# Substitutions in a minibinder against ArsD

The binder covers a patch of ArsD, the bacterial arsenical resistance operon trans-acting repressor, where helices meet neighboring loops. Leucine, valine and proline side chains give this surface a nonpolar character, while a lysine, a glutamate and several uncharged polar groups offer salt bridges and hydrogen bonds. All structures and effects on binding described here come from computation, not experiment.

Target sequence: MTELTVFDPPQCCSTGVCGPSVDPKLSKLAADLDWVKKQGVSVIRYNLSQQPGAFVENATVKDILQRRGEDALPVFLVDGEVMSQGSYPDRQALAAWVGIKAESADTESAGGCGGNDQSPGSGCC

Starting binder, 64 residues: SNSYDINKILEIIMRIIIRIFPHLSKKFKKIAIRRFEELKRKYKDPNIIVRKFWAILKKLRAQQ

Predicted starting complex, target first:
């Protein structure tokens, strides 16, 4: 069974210490990981502020963090092997790593949100 | 020997958390670092250490 494991940087908002903010990269990643999960892939996410123990217990991730610090996060592993570190993959990269097709991932972007004839992208964004 | 690796990673985690924690003065960041060292001495579980550290940061911000 293919397992994708994600080690995320800290999220101060999860503790109520940040102001409200939505990072589009994180929203897109969450959607792409949901899509991967729906394809039958086991997806596990750890966050440094919520599950720091997972970062300590994984020898690979611990070593990467000790060498690179914050710049190492996020780290993506498939079956324990590092696929990327320090950057956020798109859906195509995720699909390739876990061996599934992403053929219909975002055909909507070809059409664009060009329906901005009255409102700024309602329903597109 | 296990504790040596844990101490190094915990310090990295602490630095990241302090860097992203908003609205805390430089003086209070120094206090926070000392409080983190106390937590490392008292507790072995990284999850407990980090959870208590977030609570300390919130209290320190409220004091400034």
């Amino acid at each position: 069974m293919t397992e994708l494991t994600v080690f995320d940087p800290p999220q101060c908002c999860s503790t109520g210490v940040c102001g409200p903010s939505v990072d589009p990269k994180l929203s897109k990643l969450a959607a792409d990981l949901d899509w991967v999960k729906k394809q039958g892939v086991s997806v596990i996410r750890y966050n440094l502020s919520q599950q720091p123990g997972a970062f300590v217990e994984n020898a690979t991730v611990k070593d990467i963090l000790q060498r690179r610090g914050e710049d190492a996060l996020p780290v993506f592993l498939v079956d324990g092997e590092v696929m990327s570190q320090g950057s956020y993959p798109d859906r195509q990269a995720l699909a390739a790593w876990v061996g599934i097709k992403a053929e219909s991932a975002d055909t909507e972007s070809a059409g664009g949100c060009g329906g901005n004839d009255q409102s700024p992208g309602s329903g597109c964004c | 020997s296990n504790s040596y690796d844990i101490n190094k990673i915990l310090e990295i985690i602490m630095r990241i958390i302090i860097r992203i924690f908003p609205h805390l003065s430089k003086k209070f960041k120094k206090i926070a670092i000392r409080r983190f060292e106390e937590l490392k001495r008292k507790y072995k579980d990284p999850n407990i250490i980090v959870r208590k550290f977030w609570a300390i940061l919130k209290k320190l911000r409220a004091q400034q």

In helix 1 of the starting binder, I6, I9, I12, I13, I16 and I20 form a nonpolar stripe across target P10, L48, V56, L65 and their neighbors. Binder D5 and R19 flank it with salt bridges to target K62 and E70, respectively. Binder helix 3 lies against target S49, P52, G53 and V56, and also reaches the target loop carrying T15 and V17. Every substitution below is in the binder, and each variant is made from and compared with the running best, initially the starting design.

Round 1. For binding to the target, I12T/P22I is predicted to be strongly detrimental. In the running best, I12 in helix 1 rests against target Q66, and the loop residue P22 against target V17. The variant cannot be placed reliably on the target. Threonine offers less nonpolar surface, and removing proline may loosen the loop, so either change could be responsible.

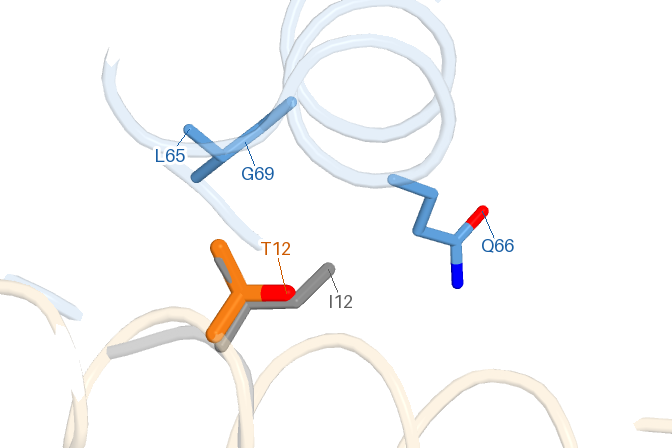
I12T near target L65, Q66 and G69, with the old side chain in gray, the new one in orange and target residues in blue. Only one of the repeated predictions is pictured each time, with dashes for its possible hydrogen bonds; the text goes by what most predictions agree on, which may be fewer bonds.

Round 2. Modeling suggests that, with K8A/P46I, the binder roughly retains its affinity. Binder position 8 in helix 1 only grazes target Q66 as either lysine or alanine. In helix 3, I46 keeps the proline's contact with target V56 and trades G53 for P52, while binder R61 stops packing against target V17. Both positions appear to have some latitude, but the substitutions are not kept.

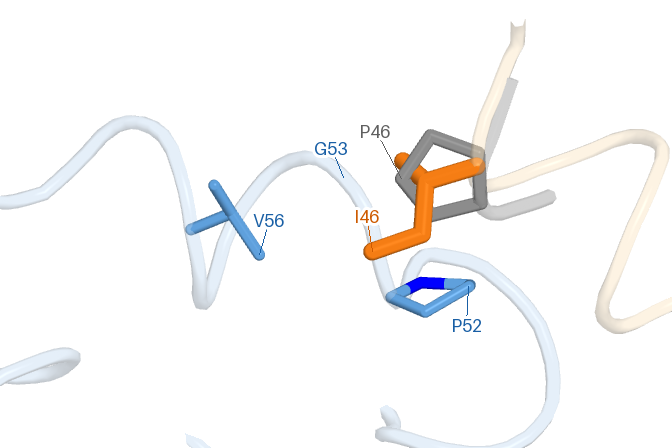
P46I beside target P52, G53 and V56.

Round 3. With P46L/N47L in place, the binder is expected to fall far short of the running best. There, these helix 3 neighbors cover target P52, G53 and V56, and binder N47 hydrogen-bonds to the backbone of G53. No dependable complex emerges for the variant. A leucine side chain cannot form a hydrogen bond, which is a plausible cause, although position 46 may contribute too.

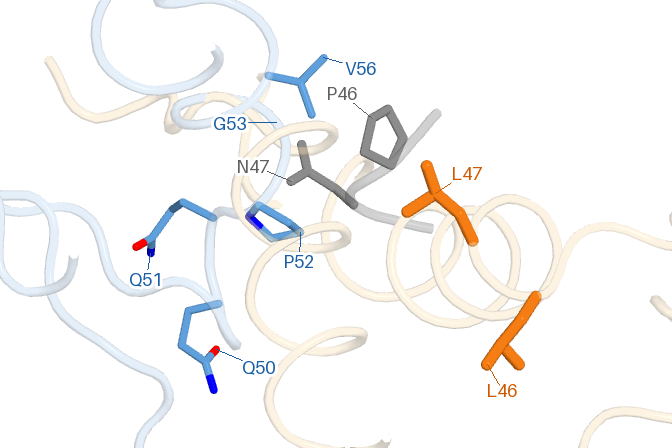
P46L/N47L laid onto the earlier design's pose, near target P52, G53 and V56.

Round 4. For D5E/I9N, the predicted outcome is a loss of affinity. In helix 1 of the running best, D5 pairs with target K62, and I9 sits among target V56, K62 and L65. The variant's binding mode is uncertain. Glutamate preserves the negative charge, so the likelier problem is a polar asparagine in a largely nonpolar site, though the two changes are not separated.

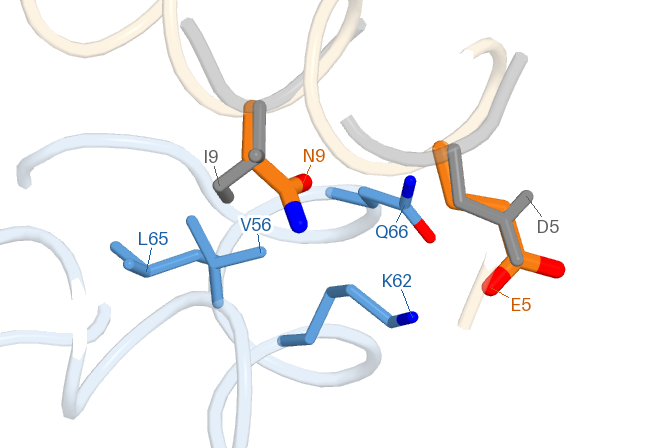
D5E/I9N laid onto the earlier design's pose, with target V56, K62, L65 and Q66.

Round 5. P46V/R61A, both in helix 3, is computed to be beneficial for binding. Binder V46 touches target P52 and V56, where proline touched G53 and V56. A61 gives up the arginine's backbone hydrogen bond and nearly all its packing with target V17. Binder K58 also loses V17 and its hydrogen bond to target T15, while binder F21 comes to rest on T15. These contacts do not readily explain the gain, especially as isoleucine made the same exchange at position 46 in round 2. The variant becomes the running best.

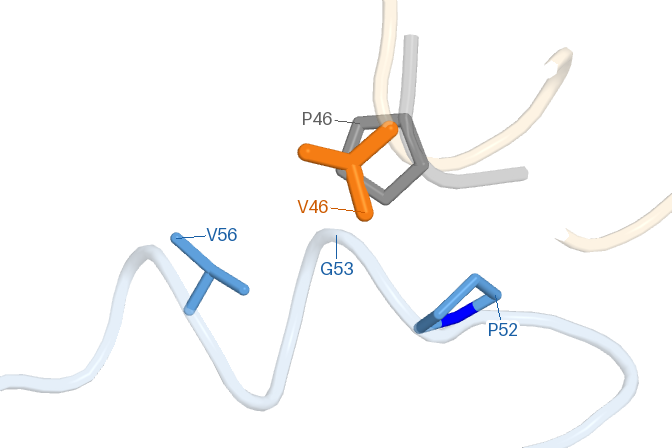
P46V next to target P52, G53 and V56.

Round 6. Modeling suggests that I12P/I16L costs the binder much of its affinity. Binder I12 lies against target L65 and Q66, and binder I16 spans target P10, L48, G69 and E70. The variant has no trustworthy placement. Proline lacks the backbone amide hydrogen that a helix uses and probably distorts helix 1, so little can be concluded about leucine at position 16.

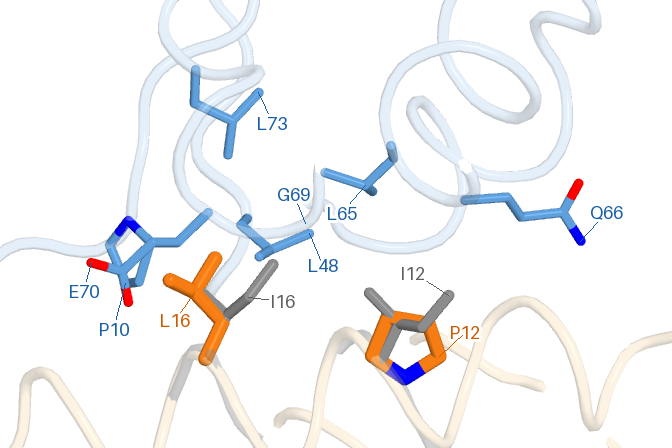
I12P/I16L laid onto the earlier design's pose, among target P10, L48, L65, Q66 and E70.

Round 7. Carrying I12N/I13L, the binder is predicted to underperform the running best by a wide margin. The original isoleucines meet target L65 and Q66 from position 12 and target L48 from position 13, and the new contacts cannot be assigned with confidence. Asparagine interrupts the nonpolar stripe, as threonine did in round 1, while leucine branches differently and may fit L48 less well.

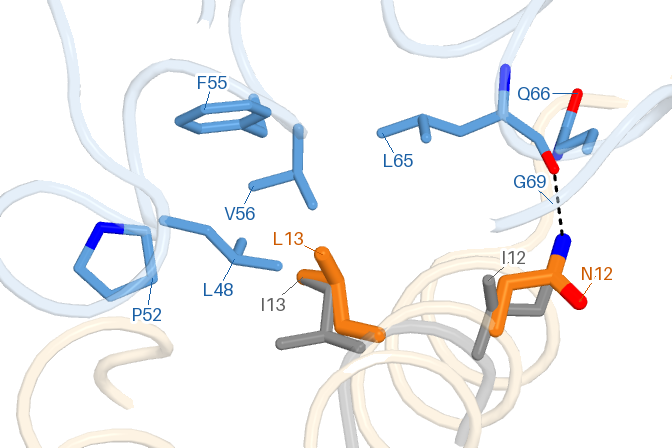
I12N/I13L facing target L48, V56, L65 and Q66.

Round 8. The prediction for I13L/R19P is a large loss of affinity. Beforehand, binder I13 touches target L48 and binder R19 forms a salt bridge with target E70; afterwards, the model finds no convincing arrangement. Proline removes the charge and may disrupt the end of helix 1. I13L again comes with a potentially damaging partner, so its own effect is unknown.

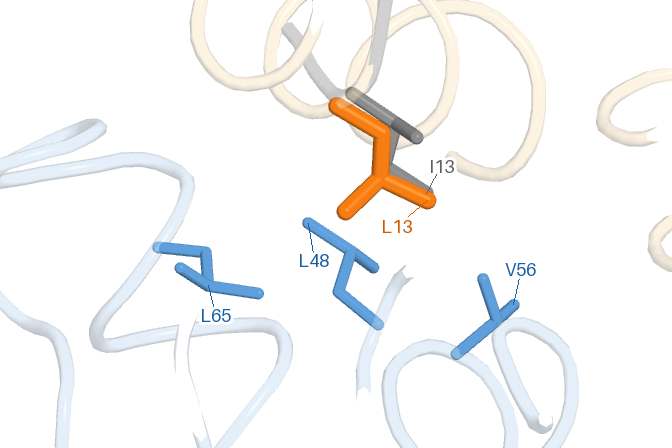
I13L with target L48, V56 and L65.

Round 9. For binding, F21R/N47R is expected to be highly detrimental. The binder's loop residue F21 had rested on target T15, and its N47 had packed against target P52 while bonding to the G53 backbone. How the variant would sit is unresolved. A long, charged arginine may be a poor substitute for either the aromatic ring or the short amide.

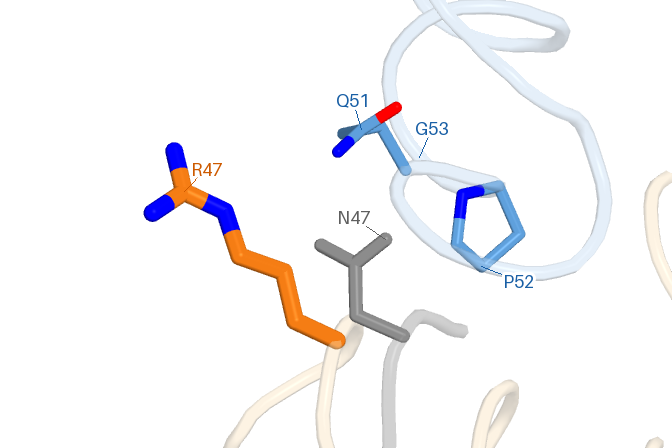
N47R beside target Q51, P52 and G53.

Round 10. Modeling indicates that, upon I16P, the binder loses a great deal of affinity. Isoleucine here reaches target P10, L48, G69 and E70, bridging loop and helical parts of the site, and the variant yields no reliable bound structure. This lone substitution shows that proline is poorly tolerated at position 16, probably because it both reduces packing and bends helix 1.

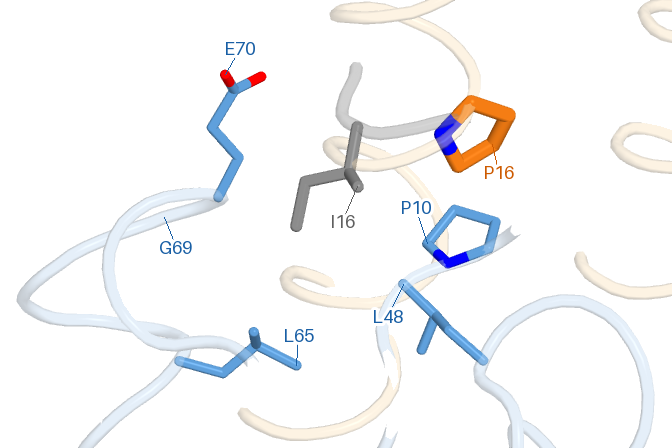
I16P laid onto the earlier design's pose, with target P10, L48, L65, G69 and E70.

Round 11. With N47F in place, the binder's predicted binding falls far below that of the running best. The asparagine's packing on target P52 and hydrogen bond to the G53 backbone give way to a poorly defined complex. Position 47 alone is responsible this time. Together with the leucine and arginine variants, this suggests a need for a compact polar group close to the target backbone.

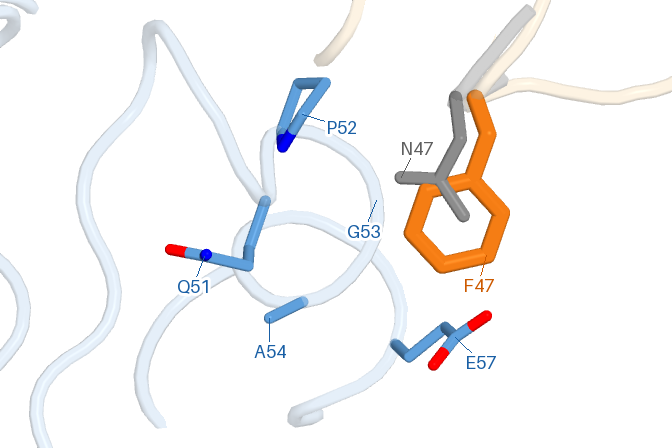
N47F near target Q51, P52, G53, A54 and E57.

Round 12. For I9Y/V46Q, the computed outcome is a loss of affinity. Binder Y9 keeps target V56, K62 and L65, exchanges Q66 for F55, and hydrogen-bonds to the backbones of F55 and K62. Binder Q46 makes no lasting contact where valine touched target P52 and V56. The binder shifts, bringing its L10 and I17 onto the target but losing packing on target T15, P52 and G69. The new hydrogen bonds apparently do not make up for the bulky ring, the missing valine, or both.

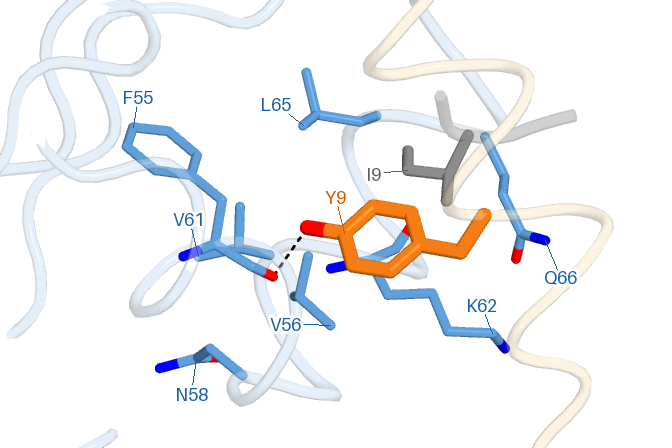
I9Y among target F55, V56, K62, L65 and Q66.

Round 13. I9M/I20Q is predicted to be strongly beneficial for binding. Binder M9 meets the same target residues as isoleucine (V56, K62, L65 and Q66), and its flexible, unbranched chain may fit them more closely. Farther along helix 1, Q20 keeps target P10, drops C12 and adds a hydrogen bond to E70. Binder I17, V50 and R51 gain packing on target P10, S49 and Q50, respectively, while binder F21 and W54 leave target T15. Neither substitution can be credited alone, and both enter the running best.

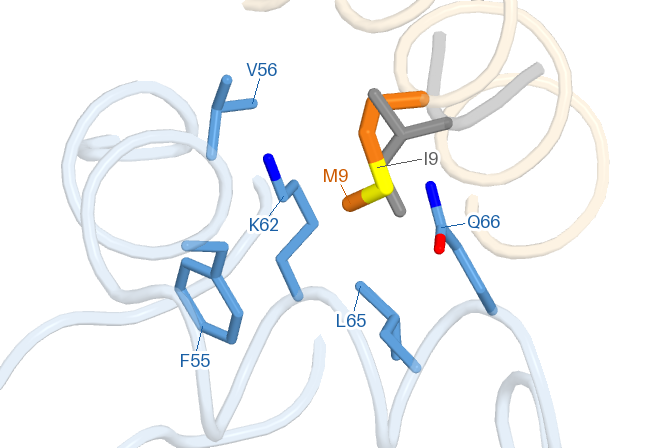
I9M against target F55, V56, K62, L65 and Q66.

Round 14. Modeling suggests that affinity drops steeply with V50N/R51Q. In binder helix 3, V50 covers target S49 and P52, and R51 lies along target Q50 and hydrogen-bonds to its backbone. The variant cannot be positioned with any certainty. Asparagine may spoil a small nonpolar contact, and glutamine lacks arginine's reach and charge.

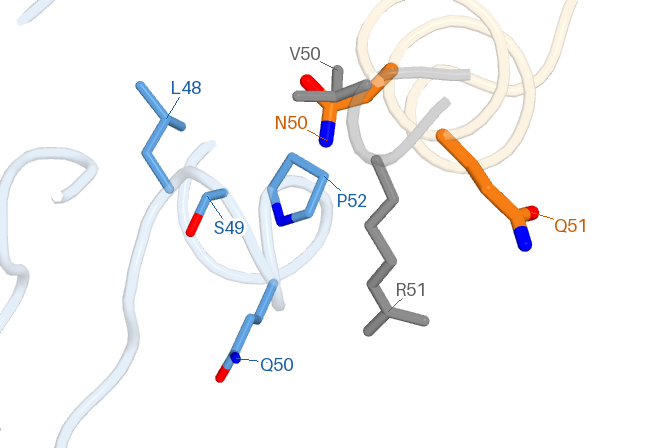
V50N/R51Q beside target L48, S49, Q50 and P52.

Round 15. With K8N/M9A, the binder is expected to trail the running best by a long way. Binder N8 only brushes target Q66, which lysine had packed against. A9 keeps target K62 but loses V56, L65 and Q66. The binder moves, bringing its V46 onto target G53 and giving up the packing gained at positions 17, 50 and 51 in round 13. Since position 8 accepted alanine in round 2, shortening M9 is the likelier cause.

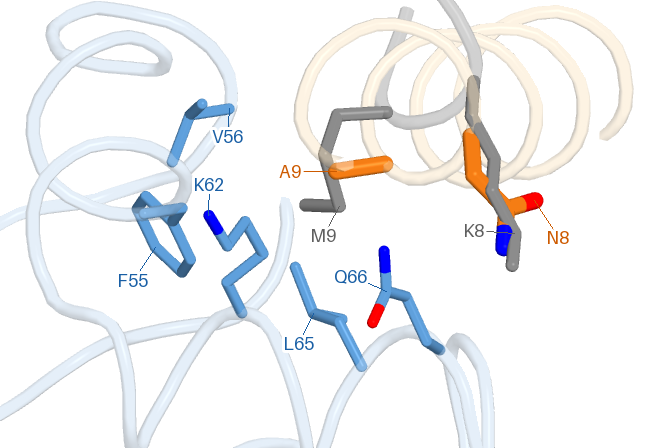
K8N/M9A with target F55, V56, K62, L65 and Q66.

Round 16. For I17L, the predicted outcome is a gain of affinity. This helix 1 position touches target P10 and S49 both before and after, so the contacts alone do not explain the result. Leucine favors helices more than isoleucine does, and its shape may suit the same surface better. The gain belongs to this one substitution, which joins the running best.

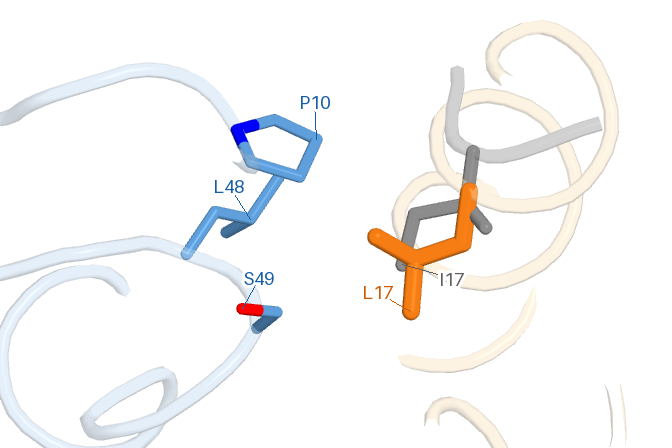
I17L next to target P10, L48 and S49.

Round 17. For binding to the target, I13V/R19M is modeled as detrimental. Binder V13 still reaches target L48, though with one carbon fewer than isoleucine. Binder M19 scarcely meets target E70, with which arginine formed a salt bridge. The missing charge pair is the most visible explanation, but thinner packing at position 13 may also matter.

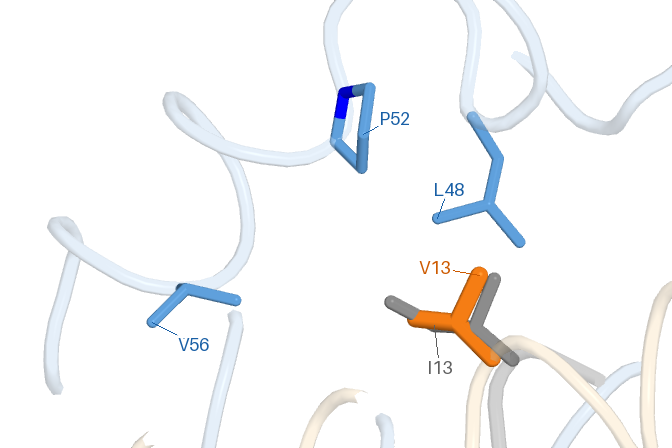
I13V near target L48, P52 and V56.

Round 18. Modeling suggests that, upon I16W/K58Y, the binder loses affinity heavily. Binder I16 nestles among target P10, L48, L65, G69 and E70, whereas K58 in binder helix 3 by now has no persistent target contact. No credible bound structure is obtained. Crowding by the large tryptophan ring is the more likely cause, although an effect of the tyrosine cannot be excluded.

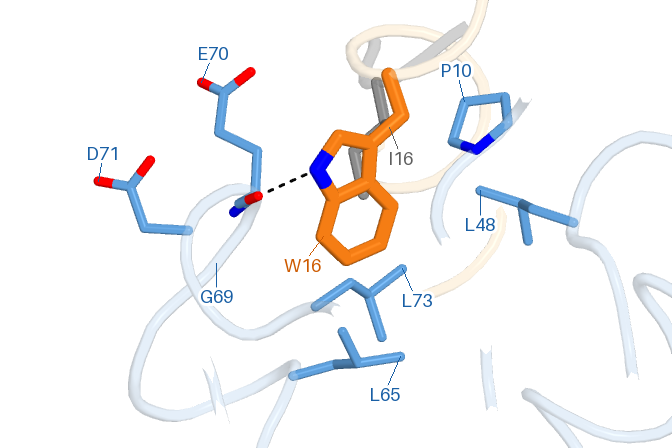
I16W among target P10, L48, L65, G69 and E70.

Round 19. With L17H/R19K in place, the binder is predicted to roughly match the running best. Binder H17 retains target P10 and S49 and adds L48, while K19 moves the salt bridge from target E70 to D71. Binder Q20 loses its hydrogen bond to E70, but binder I12 and R15 gain packing on target G69 and E70, respectively. Gains and losses may cancel, and the running best is unchanged.

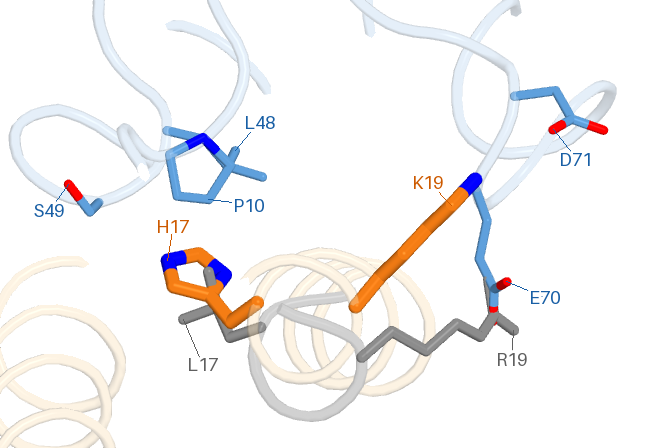
L17H/R19K with target P10, L48, S49, E70 and D71.

The best design overall is the round 16 variant. It carries I9M/I17L/I20Q/P46V/R61A, has a confidently modeled interface, and is predicted to bind far better than the starting design.

Its sequence: SNSYDINKMLEIIMRILIRQFPHLSKKFKKIAIRRFEELKRKYKDVNIIVRKFWAILKKLAAQQ

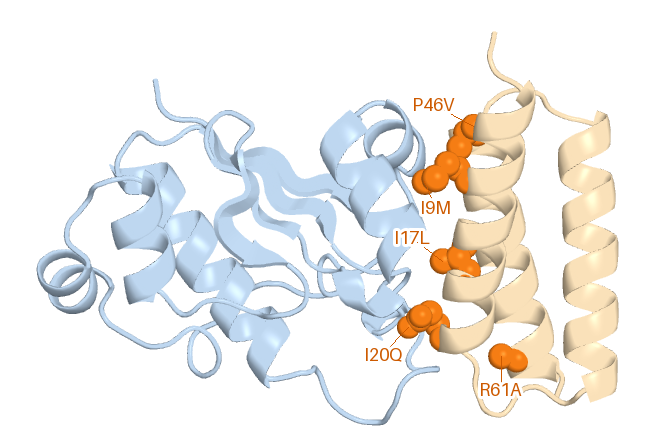
The whole final complex, with the target in pale blue, the binder in pale orange and side chains that differ from the start as orange spheres.

Against this surface of ArsD, the predictions favor a continuous helix bearing medium-sized nonpolar side chains. Binder position 9 lies over target V56, K62, L65 and Q66 and fares best in the variant with methionine, while variants with alanine, asparagine or tyrosine lose ground. Isoleucine remains the preferred residue at position 12 against target Q66, at 13 against target L48, and at 16 between target P10, L48 and E70. Leucine is favored over isoleucine at 17. Most of these preferences come from paired substitutions and are less certain than the results for I16P, I17L and N47F.

Around that stripe, the favored design pairs binder D5 with target K62, sets a positive charge at position 19 beside target E70 or D71, and offers target E70 a glutamine from position 20. In helix 3, it keeps N47 against the target G53 backbone, compact nonpolar residues at 46 and 50 over target P52, R51 along target Q50, and W54 on target P10 and S49. Contacts with target T15 and V17 appear dispensable, since the best design does without them. The predictions argue against proline within helix 1, polar residues at 9, 12 or 50, large rings at 9 or 16, and bulky replacements for N47.